# Reading a nanobody interface on a tetratricopeptide repeat protein

The surface this nanobody covers is mostly helical, with aliphatic and aromatic side chains lying among charged ones. It belongs to a tetratricopeptide repeat family protein from Eubacteriales.

Target sequence: MLSKETRLDSFKLNIRNAVNSLQNNDFNNAKEHILSAIMANFNAAEPHNLFGIYYELQGNLGLARKHYRASICLNQTLECANRNLERVCMLKYVCSQEYIDYGEL

Starting nanobody: QVQLQESGGGLVQPGGSLRLSCAASGSISDFNIMGWYRQTPGNQRELVATINSERFKKYADSLKGRFTISRENAENTVYLQMNSLKPEDTAIYYCKYYGLDDDGAPLDYWGQGTQVTVSS

The two are predicted to dock like this:
């Protein structure tokens, strides 16, 4: 049986690994880590910001926006998700790694 | 707005097999995760297996190889094939659905649970 401390460490590690994977366009590993983080804490906002980025980088803006909204719903003060949602809703939208807000690690 | 219908539990001897199914109906989102957790008395529900809408699978490490999860997206139904069952697999097995509503809000639903008993 995993302790609370071990589960929290696993969650943070999955978030870190997901960010690294997304920054390297390793979408299979990113998906695995993001899903693991969601399953470790279904109330956490951070994995949904990262899933938004996952779908944005692959051109699925519908799911990207939905996940950014889920992140905001779970934590209304999470500025990274708000910035990402605002960006993908702009008429002059451009997808670029330099504009993506991965959040604080 | 999502309803889960579980089936396939029951009594089986050690070494036997069971197949659980869980059909989801209602407002099924294009992003969802479905699967099973199990619970023994006095313990928290533990992950058994999940499969998302893009068929990415995850298993509890201790169960990999004996259990296989699959899904039929056209019917929004997931299946858990359980082989080589052992007495320690005795538990209530709960179907879980996790998805997003039209506004992006996270929603999760649990089935009512189905008893799996492995005993000689």
């Amino acid at each position: 049986m995993l302790s609370k401390e071990t589960r929290l460490d696993s969650f943070k590690l999955n978030i870190r690994n997901a960010v690294n994977s997304l920054q390297n366009n390793d979408f299979n590993n990113a998906k695995e880590h993001i899903l693991s983080a969601i399953m470790a804490n279904f109330n956490a906002a951070e994995p949904h910001n990262l899933f938004g980025i996952y779908y944005e980088l692959q051109g699925n803006l519908g799911l990207a926006r939905k996940h950014y909204r889920a992140s905001i719903c779970l934590n209304q003060t999470l500025e990274c998700a708000n910035r990402n949602l605002e960006r993908v809703c702009m008429l002059k939208y451009v997808c670029s790694q330099e504009y993506i807000d991965y959040g604080e690690l | 707005q999502v309803q889960l219908q579980e089936s396939g539990g029951g009594l089986v001897q050690p070494g036997g097999s069971l197949r659980l199914s869980c059909a989801a109906s209602g407002s099924i989102s294009d992003f969802n995760i479905m699967g099973w957790y199990r619970q023994t008395p006095g313990n928290q529900r533990e992950l058994v297996a999940t499969i998302n809408s893009e068929r990415f699978k995850k298993y509890a490490d201790s169960l990999k190889g004996r259990f296989t999860i699959s899904r039929e997206n056209a019917e929004n139904t997931v299946y858990l094939q359980m082989n080589s069952l052992k007495p320690e697999d005795t538990a209530i097995y709960y179907c879980k659905y996790y998805g997003l509503d039209d506004d992006g809000a996270p929603l999760d639903y649990w089935g009512q649970g189905t008893q799996v008993t492995v005993s000689s």

All structures and binding effects here are computed, not measured, and may be mistaken. Residues are numbered sequentially along each chain, without an antibody numbering scheme. Each mutant carries an edit to the best design so far, called the incumbent, and is compared with it.

## 1. Tyr98Leu

Tyr98, in the binder's CDR3, rests against target Ile38, Phe42 and His48 and hydrogen-bonds to His48. What happens with leucine in its place?

The mutant is strongly disfavored by the calculation and has no reliable bound pose. Leucine is hydrophobic but probably too short to cover this patch.

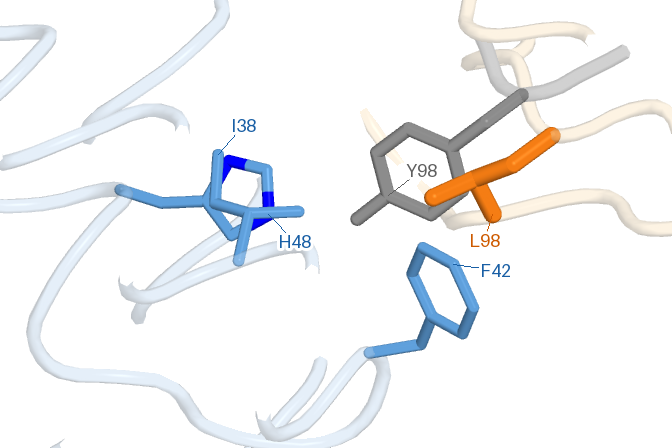
Tyr98Leu near Ile38, Phe42 and His48, with the old side chain gray, the new one orange and target residues blue. Throughout, dashed lines are the polar contacts of just the one model drawn; the description keeps to bonds found in a majority of the models.

## 2. Phe31Asn

In CDR1, Phe31 lies against the target's Phe51 and His67. How does asparagine fare there?

Computed binding drops sharply, and the binder's placement becomes uncertain. A small polar amide is likely a poor partner for these rings.

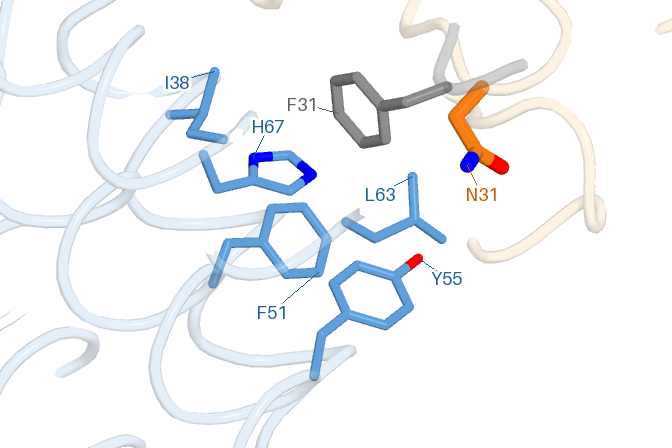
Phe31Asn with target Ile38, Phe51, Tyr55, Leu63 and His67.

## 3. Lys58Ser

Lys58 of CDR2 leans on target Met39. What does shortening it to serine do?

The modelled interaction is essentially unchanged, and the incumbent stays. Serine makes no lasting contact with the target, so the lysine's packing seems to contribute little.

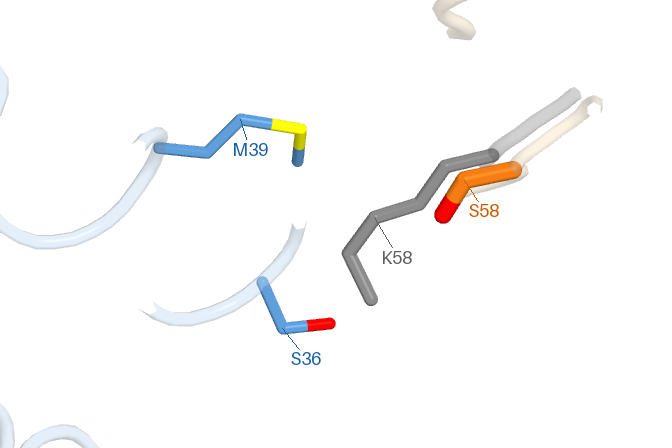
Lys58Ser beside target Ser36 and Met39.

## 4. Glu54Gln

Glu54, in CDR2, hydrogen-bonds to target Tyr55. What follows when its acid becomes an amide?

The modelled interface deteriorates severely, leaving no dependable pose. Glutamine has a similar shape and can still hydrogen-bond, which points to the negative charge as the likely loss.

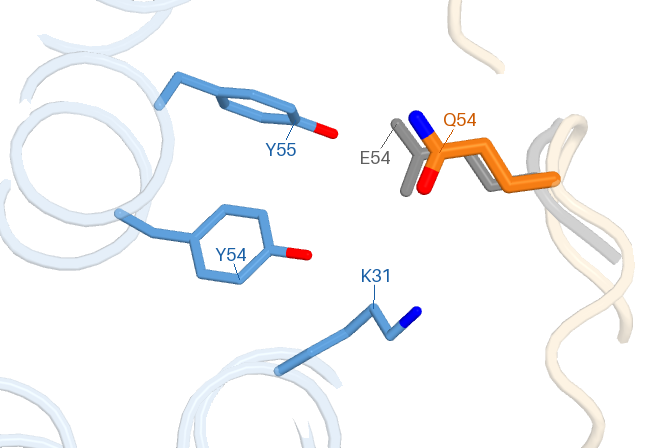
Glu54Gln laid onto the earlier design's pose, near target Lys31, Tyr54 and Tyr55.

## 5. Tyr98His

How does histidine do in place of the binder's Tyr98, which touches target Ile38, Phe42 and His48?

The modelled interaction gets much weaker, with no settled binding position. A ring alone is apparently insufficient, perhaps because this one is smaller and more polar.

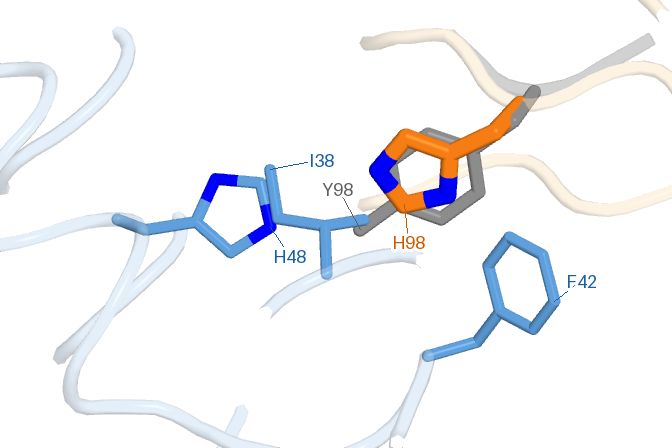
Tyr98His with target Ile38, Phe42 and His48.

## 6. Leu100Ile

Leu100 in CDR3 sits against target Lys66, His67 and Ala70. What is the effect of its isomer, isoleucine?

Computed binding goes down. The pose shifts, Ile100 meets target His48 and Ala70, and the binder's Ile33 leaves target Leu35. Branching closer to the backbone may force the binder to sit differently.

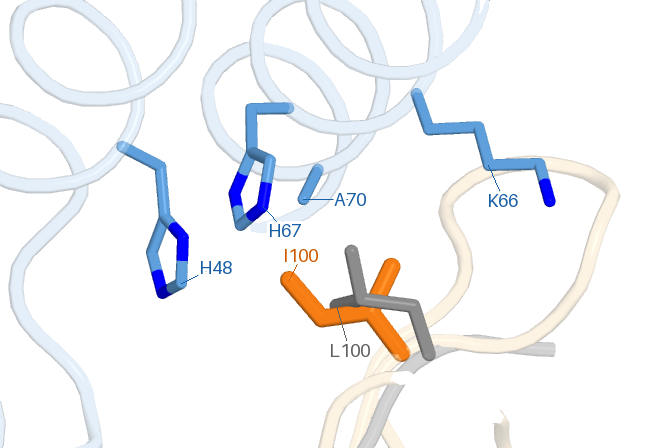
Leu100Ile among target His48, Lys66, His67 and Ala70.

## 7. Gly104Tyr

The backbone of Gly104, in CDR3, hydrogen-bonds to the backbone of target Ala70. What if this position becomes tyrosine?

The calculation disfavors the mutant heavily and cannot place it with confidence. So close an approach between backbones may leave no room for a side chain.

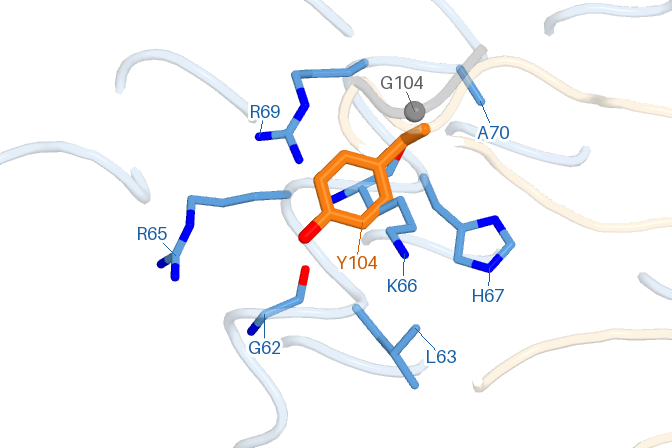
Gly104Tyr laid onto the earlier design's pose, with target residues including Lys66, His67, Arg69 and Ala70.

## 8. Gly104Glu

Glutamate now replaces the same binder glycine, the backbone partner of target Ala70. How does this compare with the incumbent?

Computed binding falls steeply, and no trustworthy pose emerges, despite the positive Lys66 and Arg69 nearby on the target. Since aromatic and acidic side chains fare alike, the loop probably needs glycine's small size or backbone freedom.

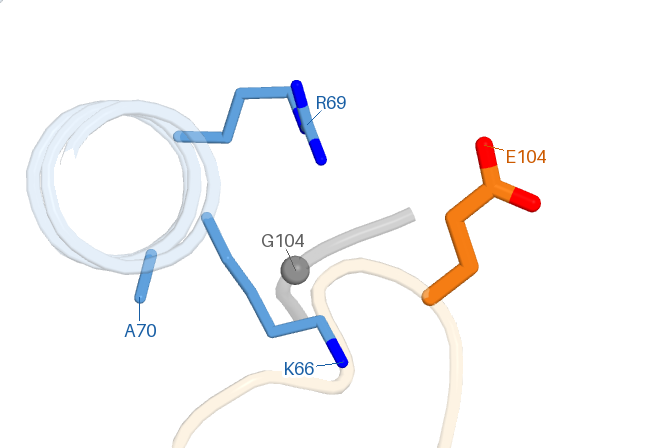
Gly104Glu laid onto the earlier design's pose, near target Lys66, Arg69 and Ala70.

## 9. Phe31Ile

What does isoleucine do at binder position 31, where phenylalanine contacts target Phe51 and His67?

The modelled interface deteriorates greatly, and the pose is unresolved. Taken with the asparagine mutant, this suggests that the site wants a broad, flat ring and that hydrophobicity alone is not enough.

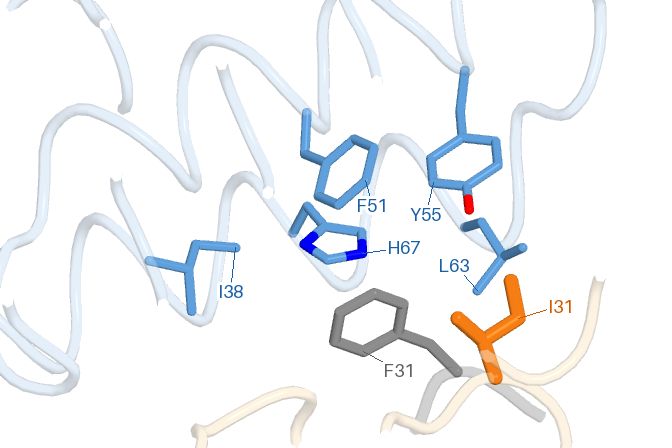
Phe31Ile laid onto the earlier design's pose, with target Ile38, Phe51, Tyr55, Leu63 and His67.

## 10. Asp103Trp

Asp103 of CDR3 makes a backbone hydrogen bond with target Arg69. What comes of exchanging it for tryptophan?

The modelled interface improves, and this mutant becomes the incumbent. Trp103 keeps the backbone bond and adds packing against Arg69, whose long, flat-tipped side chain plausibly suits an indole ring. The gain comes even though binder Glu54 loses its hydrogen bond to target Tyr55.

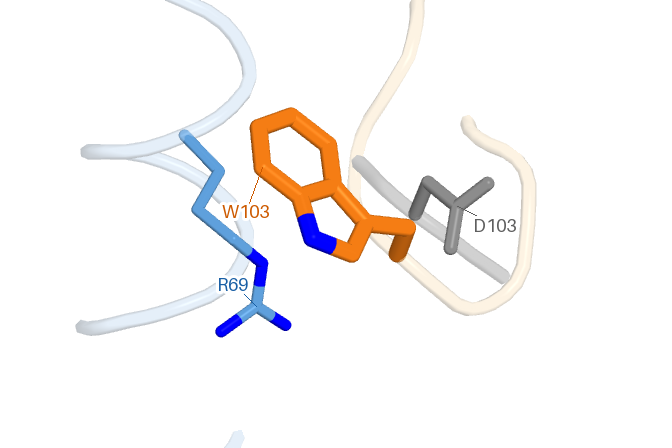
Asp103Trp beside target Arg69.

## 11. Tyr98Met

In the new incumbent, binder Tyr98 contacts target Ile38, Phe42 and His48, hydrogen-bonding to His48 and to the Phe42 backbone. How does methionine perform?

Computed binding holds about level, so tyrosine stays. Met98 touches only Phe42, but binder Phe31 gains target Leu35 and Phe42, and binder Leu100 trades target His67 for Phe42. Binder Asn52 loses target Leu35.

A long, flexible hydrophobic chain may allow enough repacking to offset the missing hydrogen bonds. Leucine and histidine were tried without Trp103, however, so the background could also matter.

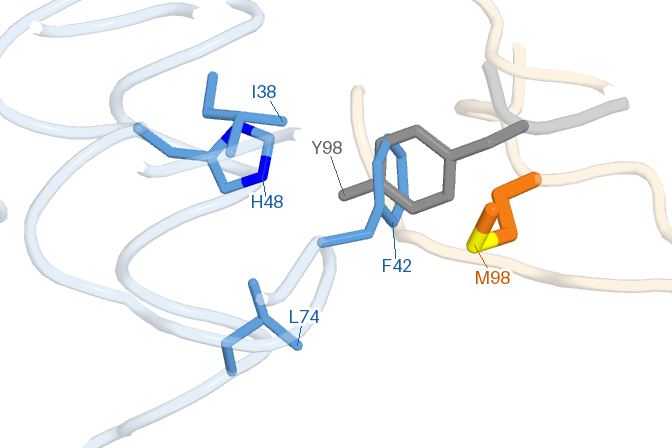
Tyr98Met with target Ile38, Phe42, His48 and Leu74.

## 12. Ser53Gly

Ser53, in CDR2, has no persistent contact with the target. What happens when it is trimmed to glycine?

The mutant is favored by the calculation and takes over as incumbent, retaining Trp103. Gly53 makes no lasting contact either, and neighboring Asn52 comes off target Leu35. The contacts do not explain the gain, though glycine might ease the turn of the loop.

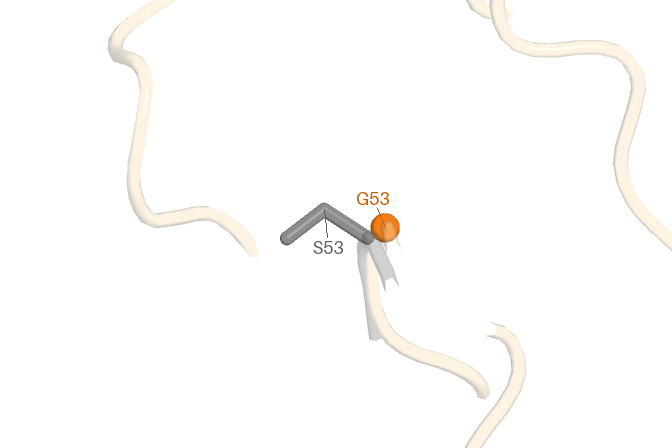
Ser53Gly, with no target residue close enough to be drawn.

## 13. Tyr98Thr

The binder's Tyr98 still meets target Ile38, Phe42 and His48, with hydrogen bonds to the latter two. What does threonine make of this site?

The modelled interaction becomes far weaker and lacks a convincing pose. Threonine offers a hydroxyl, but probably has neither tyrosine's reach nor methionine's.

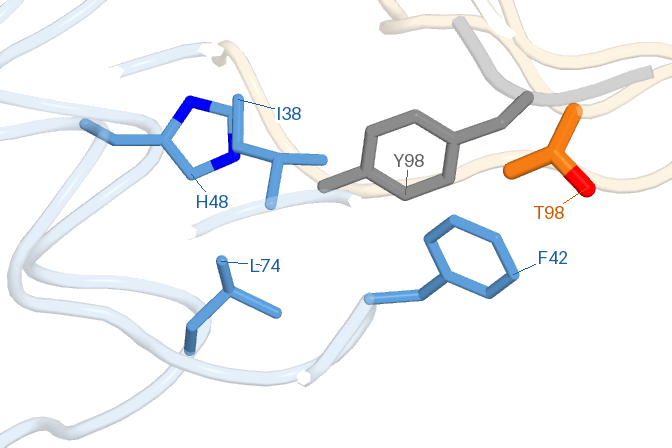
Tyr98Thr with target Ile38, Phe42, His48 and Leu74.

## 14. Glu54Asp

In this incumbent, binder Glu54 forms a salt bridge with target Lys31. What is the effect of the shorter aspartate?

Computed binding hardly moves, and glutamate is kept. Asp54 preserves the salt bridge, while binder Asn52 regains target Leu35. Together with the earlier glutamine mutant, this suggests that charge matters more here than length.

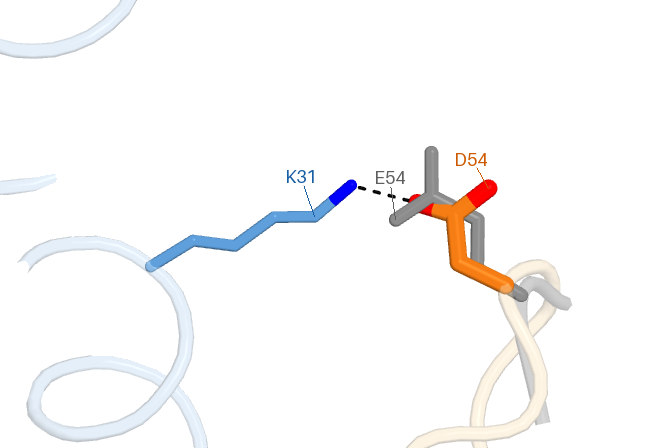
Glu54Asp facing target Lys31.

## 15. Phe56Asn

Phe56 of CDR2 spreads over target Glu32, Leu35 and Met39. How does asparagine compare?

The modelled interaction gets weaker. Asn56 reaches only Leu35, so the likely cost is reduced cover over this largely hydrophobic stretch of helix.

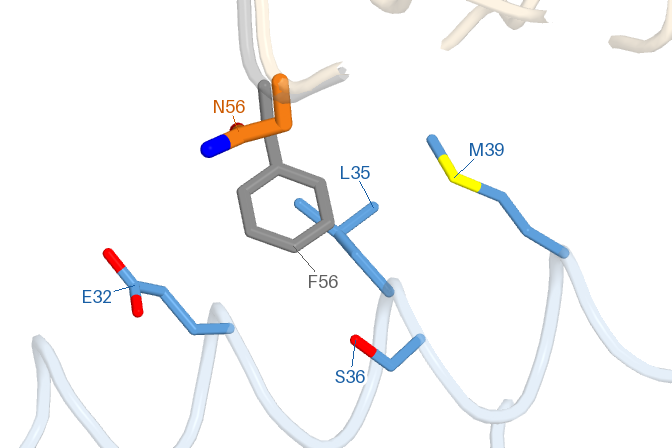
Phe56Asn with target Glu32, Leu35, Ser36 and Met39.

## 16. Phe56Pro

What if proline replaces the binder's Phe56, which covers target Glu32, Leu35 and Met39?

The edit is disfavored by the calculation. Pro56 holds no contact with the target, and binder Asn52 returning to Leu35 does not make up for it. Like asparagine, proline seems too small to span the patch, and it may also constrain the backbone.

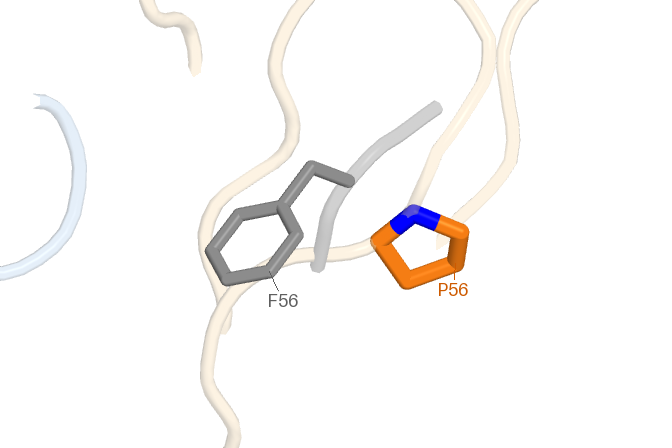
Phe56Pro, with the old binder laid onto the new pose and no target residue close enough to be drawn.

## 17. Ile33Arg

Ile33, in CDR1, now nestles against target Met39 and Phe42. What does arginine do there?

Computed binding goes down steeply, and the complex has no well-defined arrangement. Burying a long, charged side chain against nonpolar residues is probably costly.

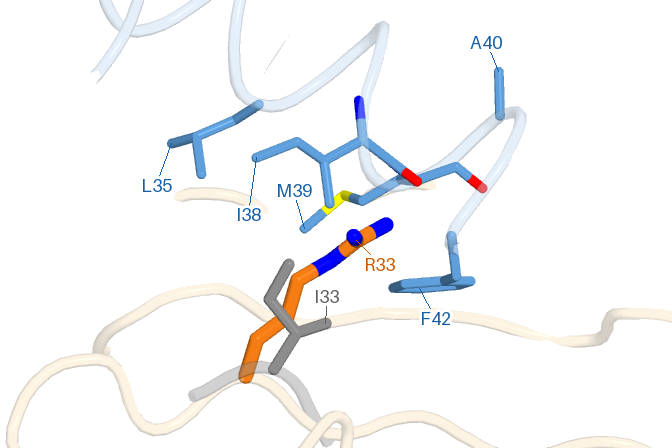
Ile33Arg laid onto the earlier design's pose, with target Leu35, Ile38, Met39, Ala40 and Phe42.

## 18. Tyr98Ser

Serine replaces binder Tyr98, which packs against target Ile38, Phe42 and His48 and hydrogen-bonds to the latter two. How does the mutant fare?

The modelled interface deteriorates badly, with no credible pose. Serine likely leaves a gap, consistent with the other short replacements here.

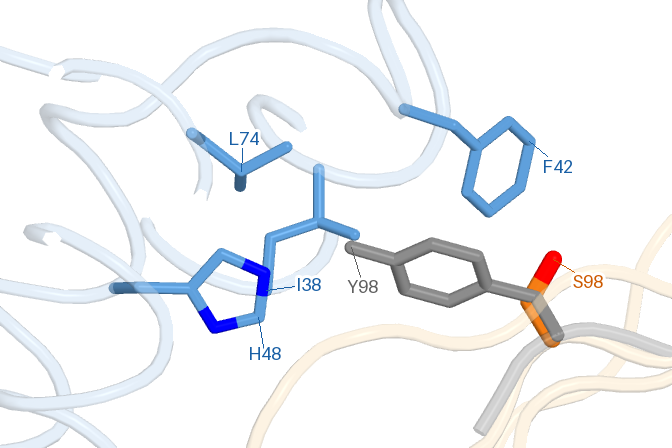
Tyr98Ser with target Ile38, Phe42, His48 and Leu74.

## What this target wants from a binder

The best design overall is Ser53Gly+Asp103Trp. Its computed binding is far better than that of the starting nanobody, and its interface is predicted with confidence.

Final nanobody: QVQLQESGGGLVQPGGSLRLSCAASGSISDFNIMGWYRQTPGNQRELVATINGERFKKYADSLKGRFTISRENAENTVYLQMNSLKPEDTAIYYCKYYGLDDWGAPLDYWGQGTQVTVSS

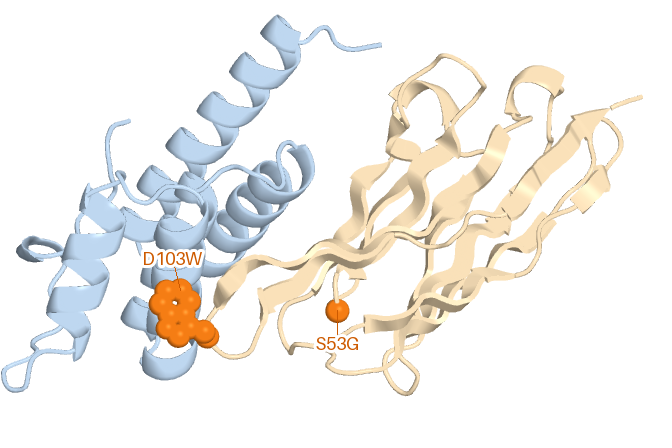
The whole final complex, with the target pale blue, the binder pale orange and the side chains that differ from the start as orange spheres.

The predictions favor a hydrophobic, largely aromatic center. Binder Phe31 ends up against target Ile38, His48, Phe51 and His67, and appears to need its ring. Tyr98 covers target Ile38, Phe42 and His48. Among its replacements only the long, nonpolar methionine holds level. Binder Ile33 suits target Met39 and Phe42, while Phe56 supplies broad cover over target Glu32, Leu35 and Met39.

Around this center, the calculation favors an acid at binder position 54 facing target Lys31, leucine at 100 against target Lys66 and Ala70, and tryptophan at 103 against target Arg69 and Cys73. Glycine is preferred at 53 and 104, although neither holds a steady target contact in the final design. Position 58 accepts lysine or serine.

The predictions argue against shrinking the aromatic side chains at binder positions 31 and 56, putting short ones at 98, placing arginine at 33, neutralizing 54, using isoleucine at 100, or adding bulk at 104.